Mutating an antibody Fv against a CARD domain-containing protein

The target is the CARD domain-containing protein of Oryzias melastigma.

Target sequence: MKDHEQQNSSLHTEKLRRKRLAFIEKVSHPTLNTLLLKMCQCGVITSSEEENIRAENHRSERARLLWDTVTNKGASSILIEKLKDEDEFCFEYLILNCSQF

Starting Fv, with its heavy chain (HC) and light chain (LC) each numbered sequentially: VH: DVQLQESGPSLVKPSQTLSLTCSVTGDSVTSRGWSWIRKFPGNRLEYMGYVSSSGRTYYNPSLKSRISITRDTSKNQYYLDLNSVTTEDTATYYCANFSGEYWGQGTLVTVSA VL: DIVLTQSPATLSVTPGNSVSLSCRASQSVGLPLHWYQQKSHESPRLLIKASSILMSGIPSRFSGSGSGTDFTLSINSVETEDFGMYFCQQSYGRIATFGGGTKLEIK

Structure prediction before any mutation:
């Protein structure tokens, strides 16, 4: 039944959207810089992409750009895993604030 | 099995530095974030701060400039230093992991002349 | 600072009866509101995470509800081991704050 598949896809998309908002709201500038380096080191983003993202000086805009660049490559799970290591507050907020879905 | 145990002095004089150790077993001190929480007489709990698994520290603004949290990976321990204590720092001090799943037994520290 | 106000301060109950404990936040904290139990001479024990998620090993008679500013911990059919202090804690802010506690005592 397509209704169940559309409901599951819509729920997954909503979970990702809520995680994006939580990340942008709570991630610190030092954590962003570390994540950016790690995403480049593990090959998720290119050196050119890292340079462009790092050029954005506003914390929230840098967070948006990093998240969107990584997500467009289908690698949001890798970013979230590295976030857990770097900032337990941001990670737990992201996971717990979205756990009801 | 993660276990935490506080150790340190039970009596500290005003103006001195309160220094406590948390010994961690069953997990690496670098594998997660670790917190200090204290409970005042009268059952009021205060979150003091934490050190992240990456080593970054975050402190309660009410304790800013007086608090330091550090760790020693070779001993698998983390530490609380609270400078310039007063009698109002008398409390039971707990170590805990960041998410509050594992707590030490607590240690009463009295600040008295 | 996010202030958490717990009520009542003390709740006397006969074992077998059900109770509800309230925690109200001075501003919306969304879902990251947690409940701890602390018995005499023991460390706090995490019961409920993110308003309603029961921690592993916690009896199913405990439940939590609420979001935003008003939160409730419910205990169905209180047992003698349930007496002690209950605290709420928010982690919407990077530095957590706790409520003042509710003492659950035998009638």
């Amino acid at each position: 039944m397509k209704d169940h598949e559309q409901q599951n896809s819509s729920l997954h998309t909503e979970k990702l959207r809520r995680k994006r908002l939580a990340f942008i709201e709570k991630v610190s500038h030092p954590t962003l810089n570390t994540l950016l380096l790690k995403m480049c080191q593990c090959g998720v983003i290119t050196s050119s992409e890292e340079e462009n993202i790092r050029a954005e000086n506003h914390r929230s805009e840098r967070a948006r750009l990093l998240w969107d660049t990584v997500t467009n490559k289908g690698a949001s799970s890798i970013l979230i895993e590295k976030l857990k290591d770097e900032d337990e507050f941001c990670f737990e907020y992201l996971i717990l604030n979205c756990s009801q879905f | 099995d993660v276990q935490l145990q506080e150790s340190g002095p039970s009596l500290v004089k005003p103006s001195q530095t309160l220094s406590l150790t948390c010994s961690v077993t069953g997990d690496s001190v670098t594998s997660r974030g670790w917190s200090w929480i204290r409970k005042f007489p009268g059952n009021r709990l205060e979150y003091m701060g934490y050190v992240s698994s990456s080593g970054r520290t975050y402190y309660n603004p009410s304790l800013k400039s007086r608090i330091s949290i550090t760790r020693d990976t070779s001993k698998n321990q983390y530490y609380l230093d609270l400078n310039s204590v007063t009698t109002e720092d008398t409390a039971t001090y707990y170590c805990a992991n960041f998410s509050g799943e594992y707590w030490g037994q607590g240690t009463l520290v009295t600040v008295s002349a | 600072d996010i202030v958490l106000t717990q009520s009542p301060a003390t709740l006397s109950v006969t074992p077998g009866n059900s109770v509800s404990l309230s925690c109200r936040a001075s501003q919306s904290v969304g879902l990251p509101l947690h409940w701890y139990q602390q018995k005499s001479h023991e460390s706090p024990r995490l019961l409920i995470k993110a308003s309603s998620i029961l921690m592993s090993g916690i009896p199913s008679r405990f439940s939590g509800s609420g979001s935003g500013t008003d939160f409730t911990l419910s205990i169905n059919s209180v047992e003698t081991e349930d007496f002690g202090m209950y605290f709420c804690q928010q982690s919407y802010g990077r530095i957590a704050t706790f409520g003042g506690g509710t003492k659950l005592e035998i009638k």

All complexes here are computed models, so every binding outcome is a prediction rather than a measurement.

1. Does HC R32Y+G33N weaken or strengthen the association with the target? It is predicted to weaken it greatly, so the starting Fv remains the baseline. In CDR-H1, R32 only grazes target E88, while the backbone of G33 hydrogen-bonds to it. The variant cannot be placed reliably, so its contacts are unknown. A side chain at position 33 may crowd the close approach that glycine allows, but this step cannot separate the two mutations.

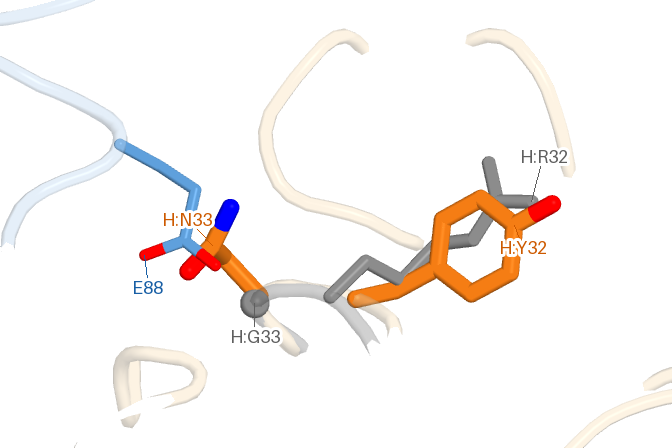
HC R32Y+G33N laid onto the earlier design's pose, with old side chains in gray, new ones in orange and target E88 in blue. The close-ups each come from a single predicted structure, whose polar contacts are dashed; the description keeps to bonds found in a majority of the models.

2. Can you tell whether LC S52Y improves affinity? No, predicted affinity drops, and the serine stays. Neither residue at this CDR-L2 position keeps a lasting contact with the target. Elsewhere, HC R56 loses its hydrogen bond to target T34, and LC Y92 stops resting against target K26. The effect may be indirect, though the contacts do not show how it arises.

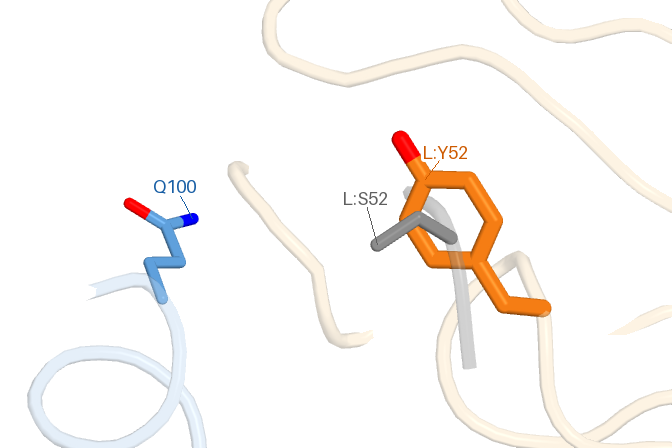
LC S52Y, shown with target Q100.

3. Should HC Y50W be avoided? Not necessarily; it is neutral in the model. The CDR-H2 tyrosine brushes target D87 and F89, whereas the larger tryptophan lies against target E88 and F89. The closer contact brings no clear advantage, so the baseline keeps Y50.

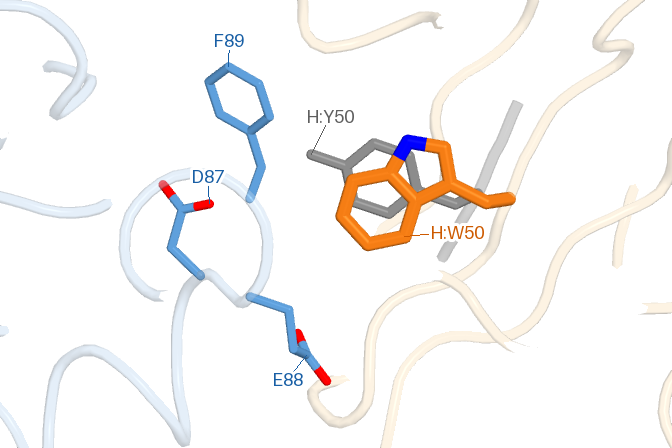
HC Y50W, shown with target D87, E88 and F89.

4. Does HC S53G + LC G93Q weaken or strengthen the association? It strengthens the predicted association, and both mutations enter the baseline. In CDR-H2, S53 hydrogen-bonds to the backbone of target D85, while G53 instead uses its own backbone to bond to target E88. In CDR-L3, position 93 only skims target F89 before and after. Glycine may let the HC loop settle closer to the target, but neither mutation is tested alone.

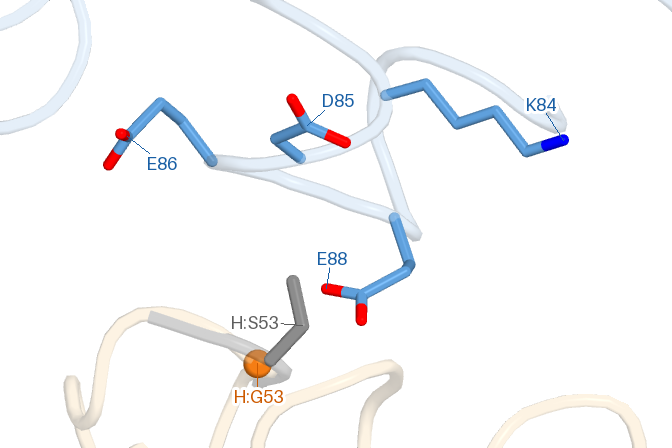
HC S53G, shown with target K84, D85, E86 and E88.

5. Would you say HC S99R improves affinity? Yes, predicted affinity improves, and R99 joins the baseline. The CDR-H3 serine hardly reaches target E92, but arginine lies along it and forms a salt bridge. A long, positive side chain seems well suited to this acidic stretch of helix. The gain comes despite losses elsewhere: the HC G53 bond to target E88, the packing of HC F98 against target E92, and a salt bridge from LC K49 to that same glutamate.

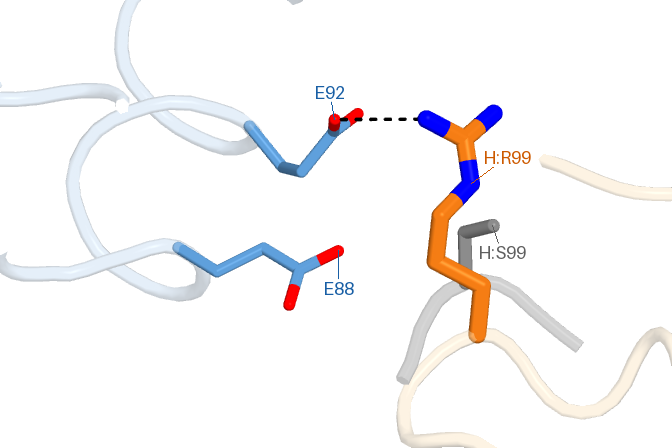
HC S99R, shown with target E88 and E92.

6. Should HC Y50M + LC I53M be avoided? Yes, modelled binding drops, and the baseline is unchanged. Methionine at HC 50 gives up the tyrosine's light touch on target F89, while LC 53, in CDR-L2, has no stable contact either way. HC S54 gains a hydrogen bond and packing with target E86, without rescuing the variant. Since tryptophan is tolerated, HC 50 may prefer an aromatic ring, although the LC mutation could also be responsible.

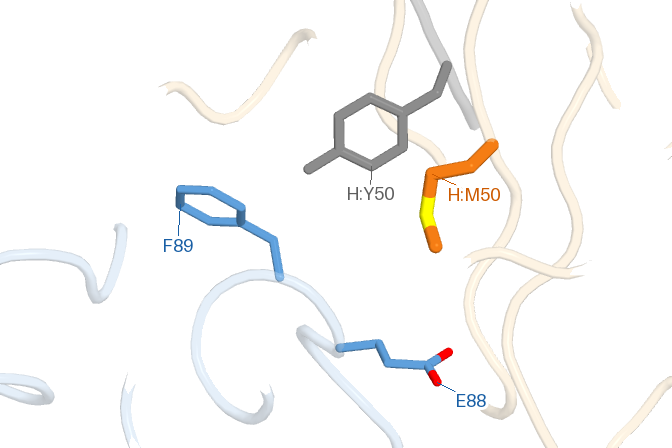
HC Y50M, shown with target E88 and F89.

7. Does HC S52Q+R56Y loosen or tighten the association? It tightens it in the prediction, and both CDR-H2 mutations are carried forward. S52 just grazes target E86, whereas the longer glutamine hydrogen-bonds to its backbone. Y56 keeps the arginine's packing against target P30, but gives up hydrogen bonds to the P30 backbone and target T34, along with a salt bridge to target E86. Meanwhile, HC Y58 settles against target S28, and LC A50 against target L96. A better overall fit may outweigh the lost polar contacts, though the credit belongs to the pair.

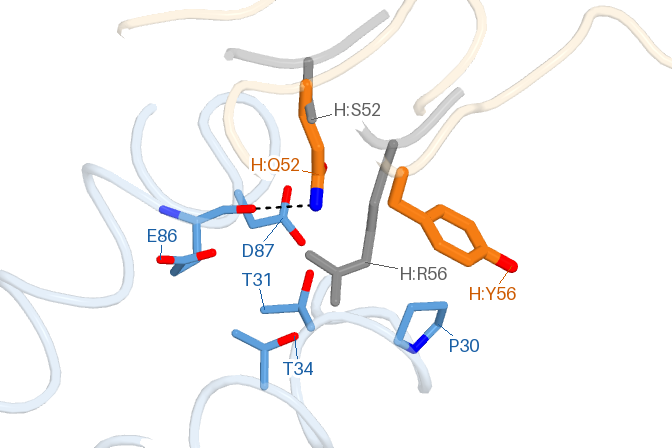
HC S52Q+R56Y, shown with target P30, T31, T34, E86 and D87.

8. Can you tell whether HC Y56V improves affinity? No, predicted affinity is about steady, so Y56 stays. Valine rests against target P30, as tyrosine does. This suggests that a modest nonpolar surface is enough to meet the proline ring.

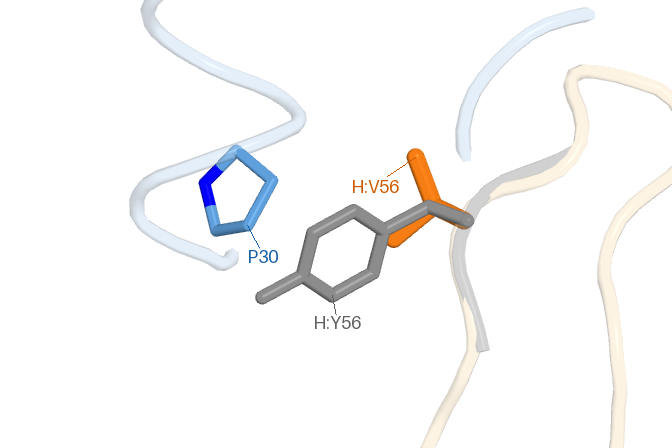
HC Y56V, shown with target P30.

9. Should HC G33K+F98L be avoided? Yes, predicted binding falls sharply, and neither mutation is kept. In the baseline, the G33 backbone bonds to target E88, and F98 in CDR-H3 presses against target E88 and F89. The variant yields no trustworthy binding arrangement. Lysine might seem a good partner for glutamate, but there may be no room for it here. Losing the F98 ring could also contribute.

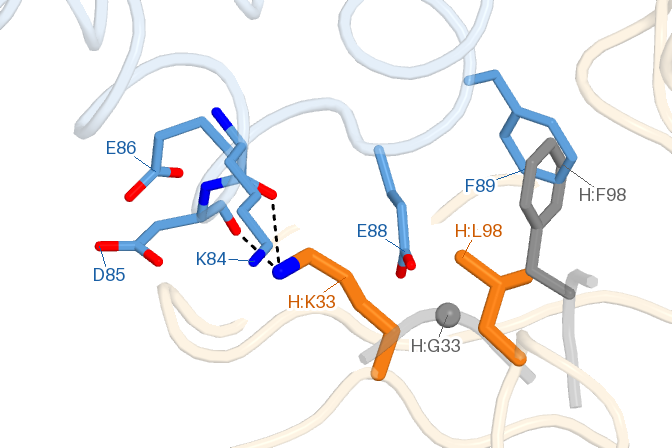
HC G33K+F98L, shown with target K84, D85, E86, E88 and F89.

10. Does HC Y58S weaken or strengthen the association? It weakens the computed association, so the baseline retains Y58. This CDR-H2 tyrosine both leans on target S28 and hydrogen-bonds to it, while serine makes no lasting contact, probably because its hydroxyl cannot reach as far. A new hydrogen bond from HC Y56 to target T34 does not make up the difference.

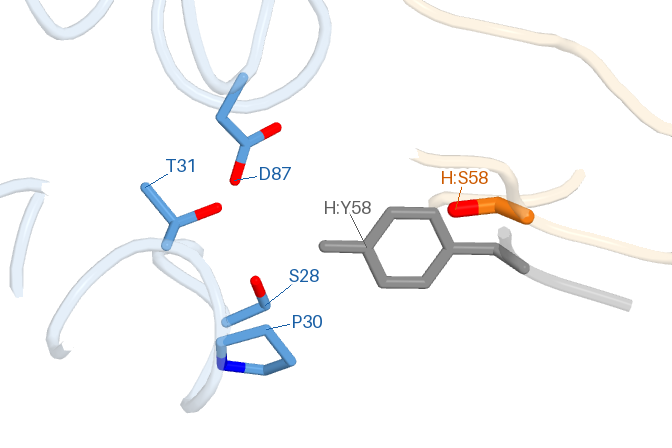
HC Y58S, shown with target S28, P30, T31 and D87.

11. Would you expect HC G33K + LC Y92W to improve affinity? No, predicted affinity drops steeply, and the baseline stands. LC Y92, in CDR-L3, hydrogen-bonds to target E25, bonds through its backbone to target K26, and nestles against target K26 and Y93. HC G33 supplies its backbone bond to target E88. With both replaced, the model finds no dependable placement. Tryptophan is bulkier than tyrosine and lacks its hydroxyl, which may matter. Yet this result echoes steps 1 and 9, which also replace HC G33, making that change a likely, though unisolated, cause.

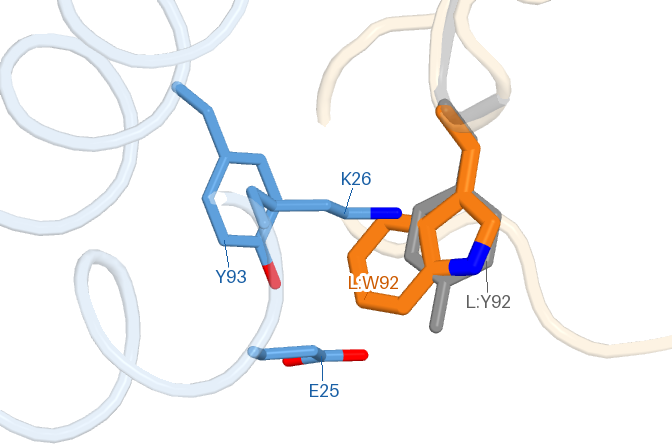
LC Y92W, shown with target E25, K26 and Y93.

12. Should LC L31S be avoided? Not necessarily; it is predicted to be neutral. The CDR-L1 leucine sits against target L96 and Q100, which serine merely brushes. This packing near the end of the target chain apparently contributes little. With no gain from the mutation, the baseline keeps L31.

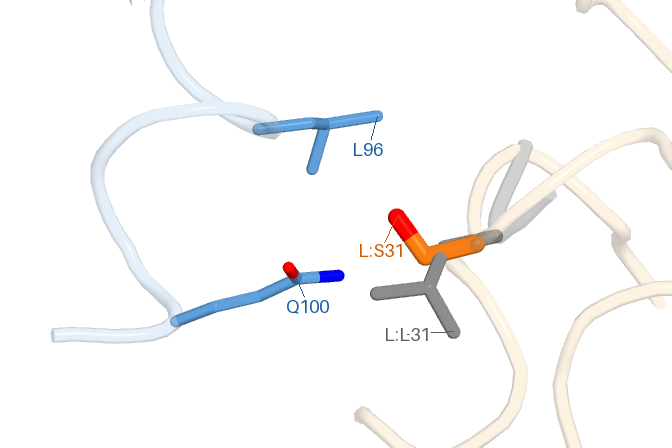
LC L31S, shown with target L96 and Q100.

13. Does LC Y92Q+Q93V weaken or strengthen the association? It weakens it in the model, and the pair is dropped. Q92 preserves the backbone hydrogen bond to target K26, but loses the bond to target E25 and the ring's packing against target K26 and Y93. LC 93 stays marginal, skimming target K26 and F89 as glutamine and only F89 as valine. LC L31 also loses its packing with target L96, while HC Q52 gains a hydrogen bond to target T31, and HC S54 gains packing and a backbone bond with target E86. Losing the tyrosine is the likelier cause, though valine may share the blame.

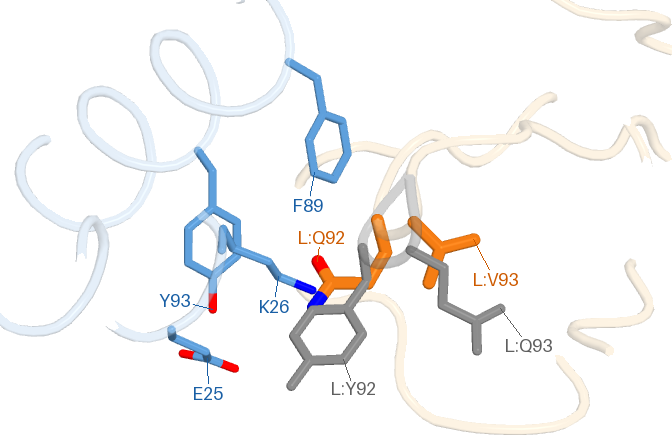
LC Y92Q+Q93V, shown with target E25, K26, F89 and Y93.

14. Can you say whether HC F98N improves affinity? No, computed affinity drops, and F98 remains. Phenylalanine lies against target E88 and F89, whereas asparagine holds no consistent contact. A small polar amide seems a poor substitute for a broad hydrophobic ring beside the target's own phenylalanine.

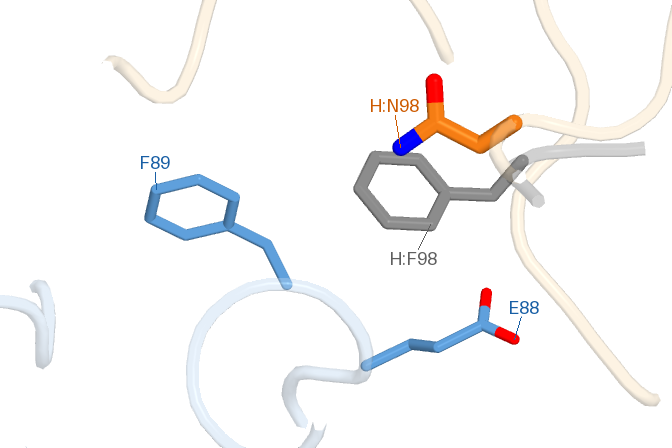
HC F98N, shown with target E88 and F89.

15. Should HC R99H be avoided? Yes, binding is predicted to drop, so R99 stays. In this baseline, arginine forms salt bridges with target E88 and E92 and lies along E92. Histidine rests against both glutamates and hydrogen-bonds to E92, but the salt bridges disappear, as does the packing of LC L31 with target L96. Histidine is shorter and mostly uncharged at neutral pH, suggesting that charge and reach matter more here than contact alone.

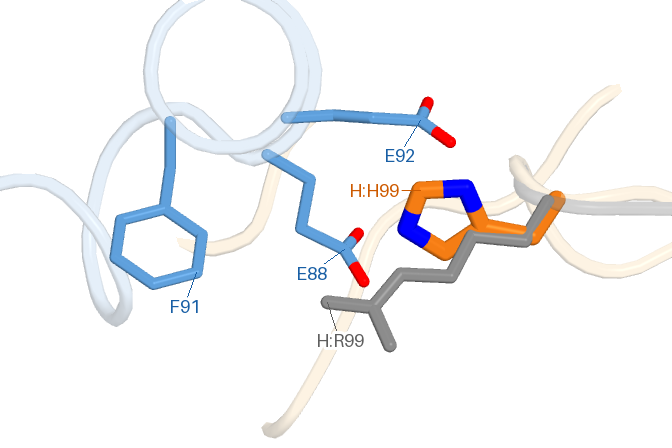
HC R99H, shown with target E88, F91 and E92.

The best design overall is the baseline reached in step 7. It carries HC S52Q+S53G+R56Y+S99R and LC G93Q, has a confidently modelled interface, and is predicted to bind far better than the starting Fv.

Final sequence: VH: DVQLQESGPSLVKPSQTLSLTCSVTGDSVTSRGWSWIRKFPGNRLEYMGYVQGSGYTYYNPSLKSRISITRDTSKNQYYLDLNSVTTEDTATYYCANFRGEYWGQGTLVTVSA VL: DIVLTQSPATLSVTPGNSVSLSCRASQSVGLPLHWYQQKSHESPRLLIKASSILMSGIPSRFSGSGSGTDFTLSINSVETEDFGMYFCQQSYQRIATFGGGTKLEIK

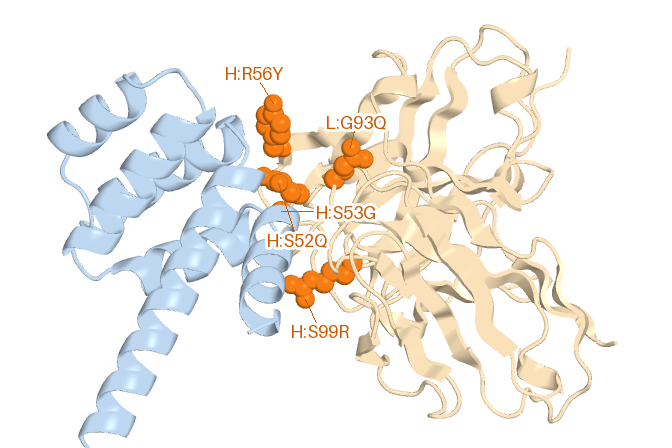
The whole final complex, with the target in pale blue, the binder in pale orange and the side chains that differ from the start as orange spheres.

The predictions favor a binder that meets the target's acidic stretch from E86 to E92 with both positive charge and aromatic packing. That means arginine at HC 99 for target E88 and E92, and phenylalanine at HC 98 for target E88 and F89. LC R94 pairs with target D87 and lies against target F89, though no step tests it. Around target E25 to S28, the models favor tyrosines that both pack and hydrogen-bond, at HC 58 and probably at LC 92.

In CDR-H2, Q52 is favored together with Y56, and valine serves about as well as that tyrosine against target P30. HC G53 is favored together with LC Q93. HC 50 accepts tyrosine or tryptophan, and LC 31 leucine or serine. The predictions argue against small polar residues at HC 58 or 98, histidine at HC 99 and tyrosine at LC 52. They also favor keeping glycine at HC 33, since every variant that replaces it, always alongside another mutation, fares far worse.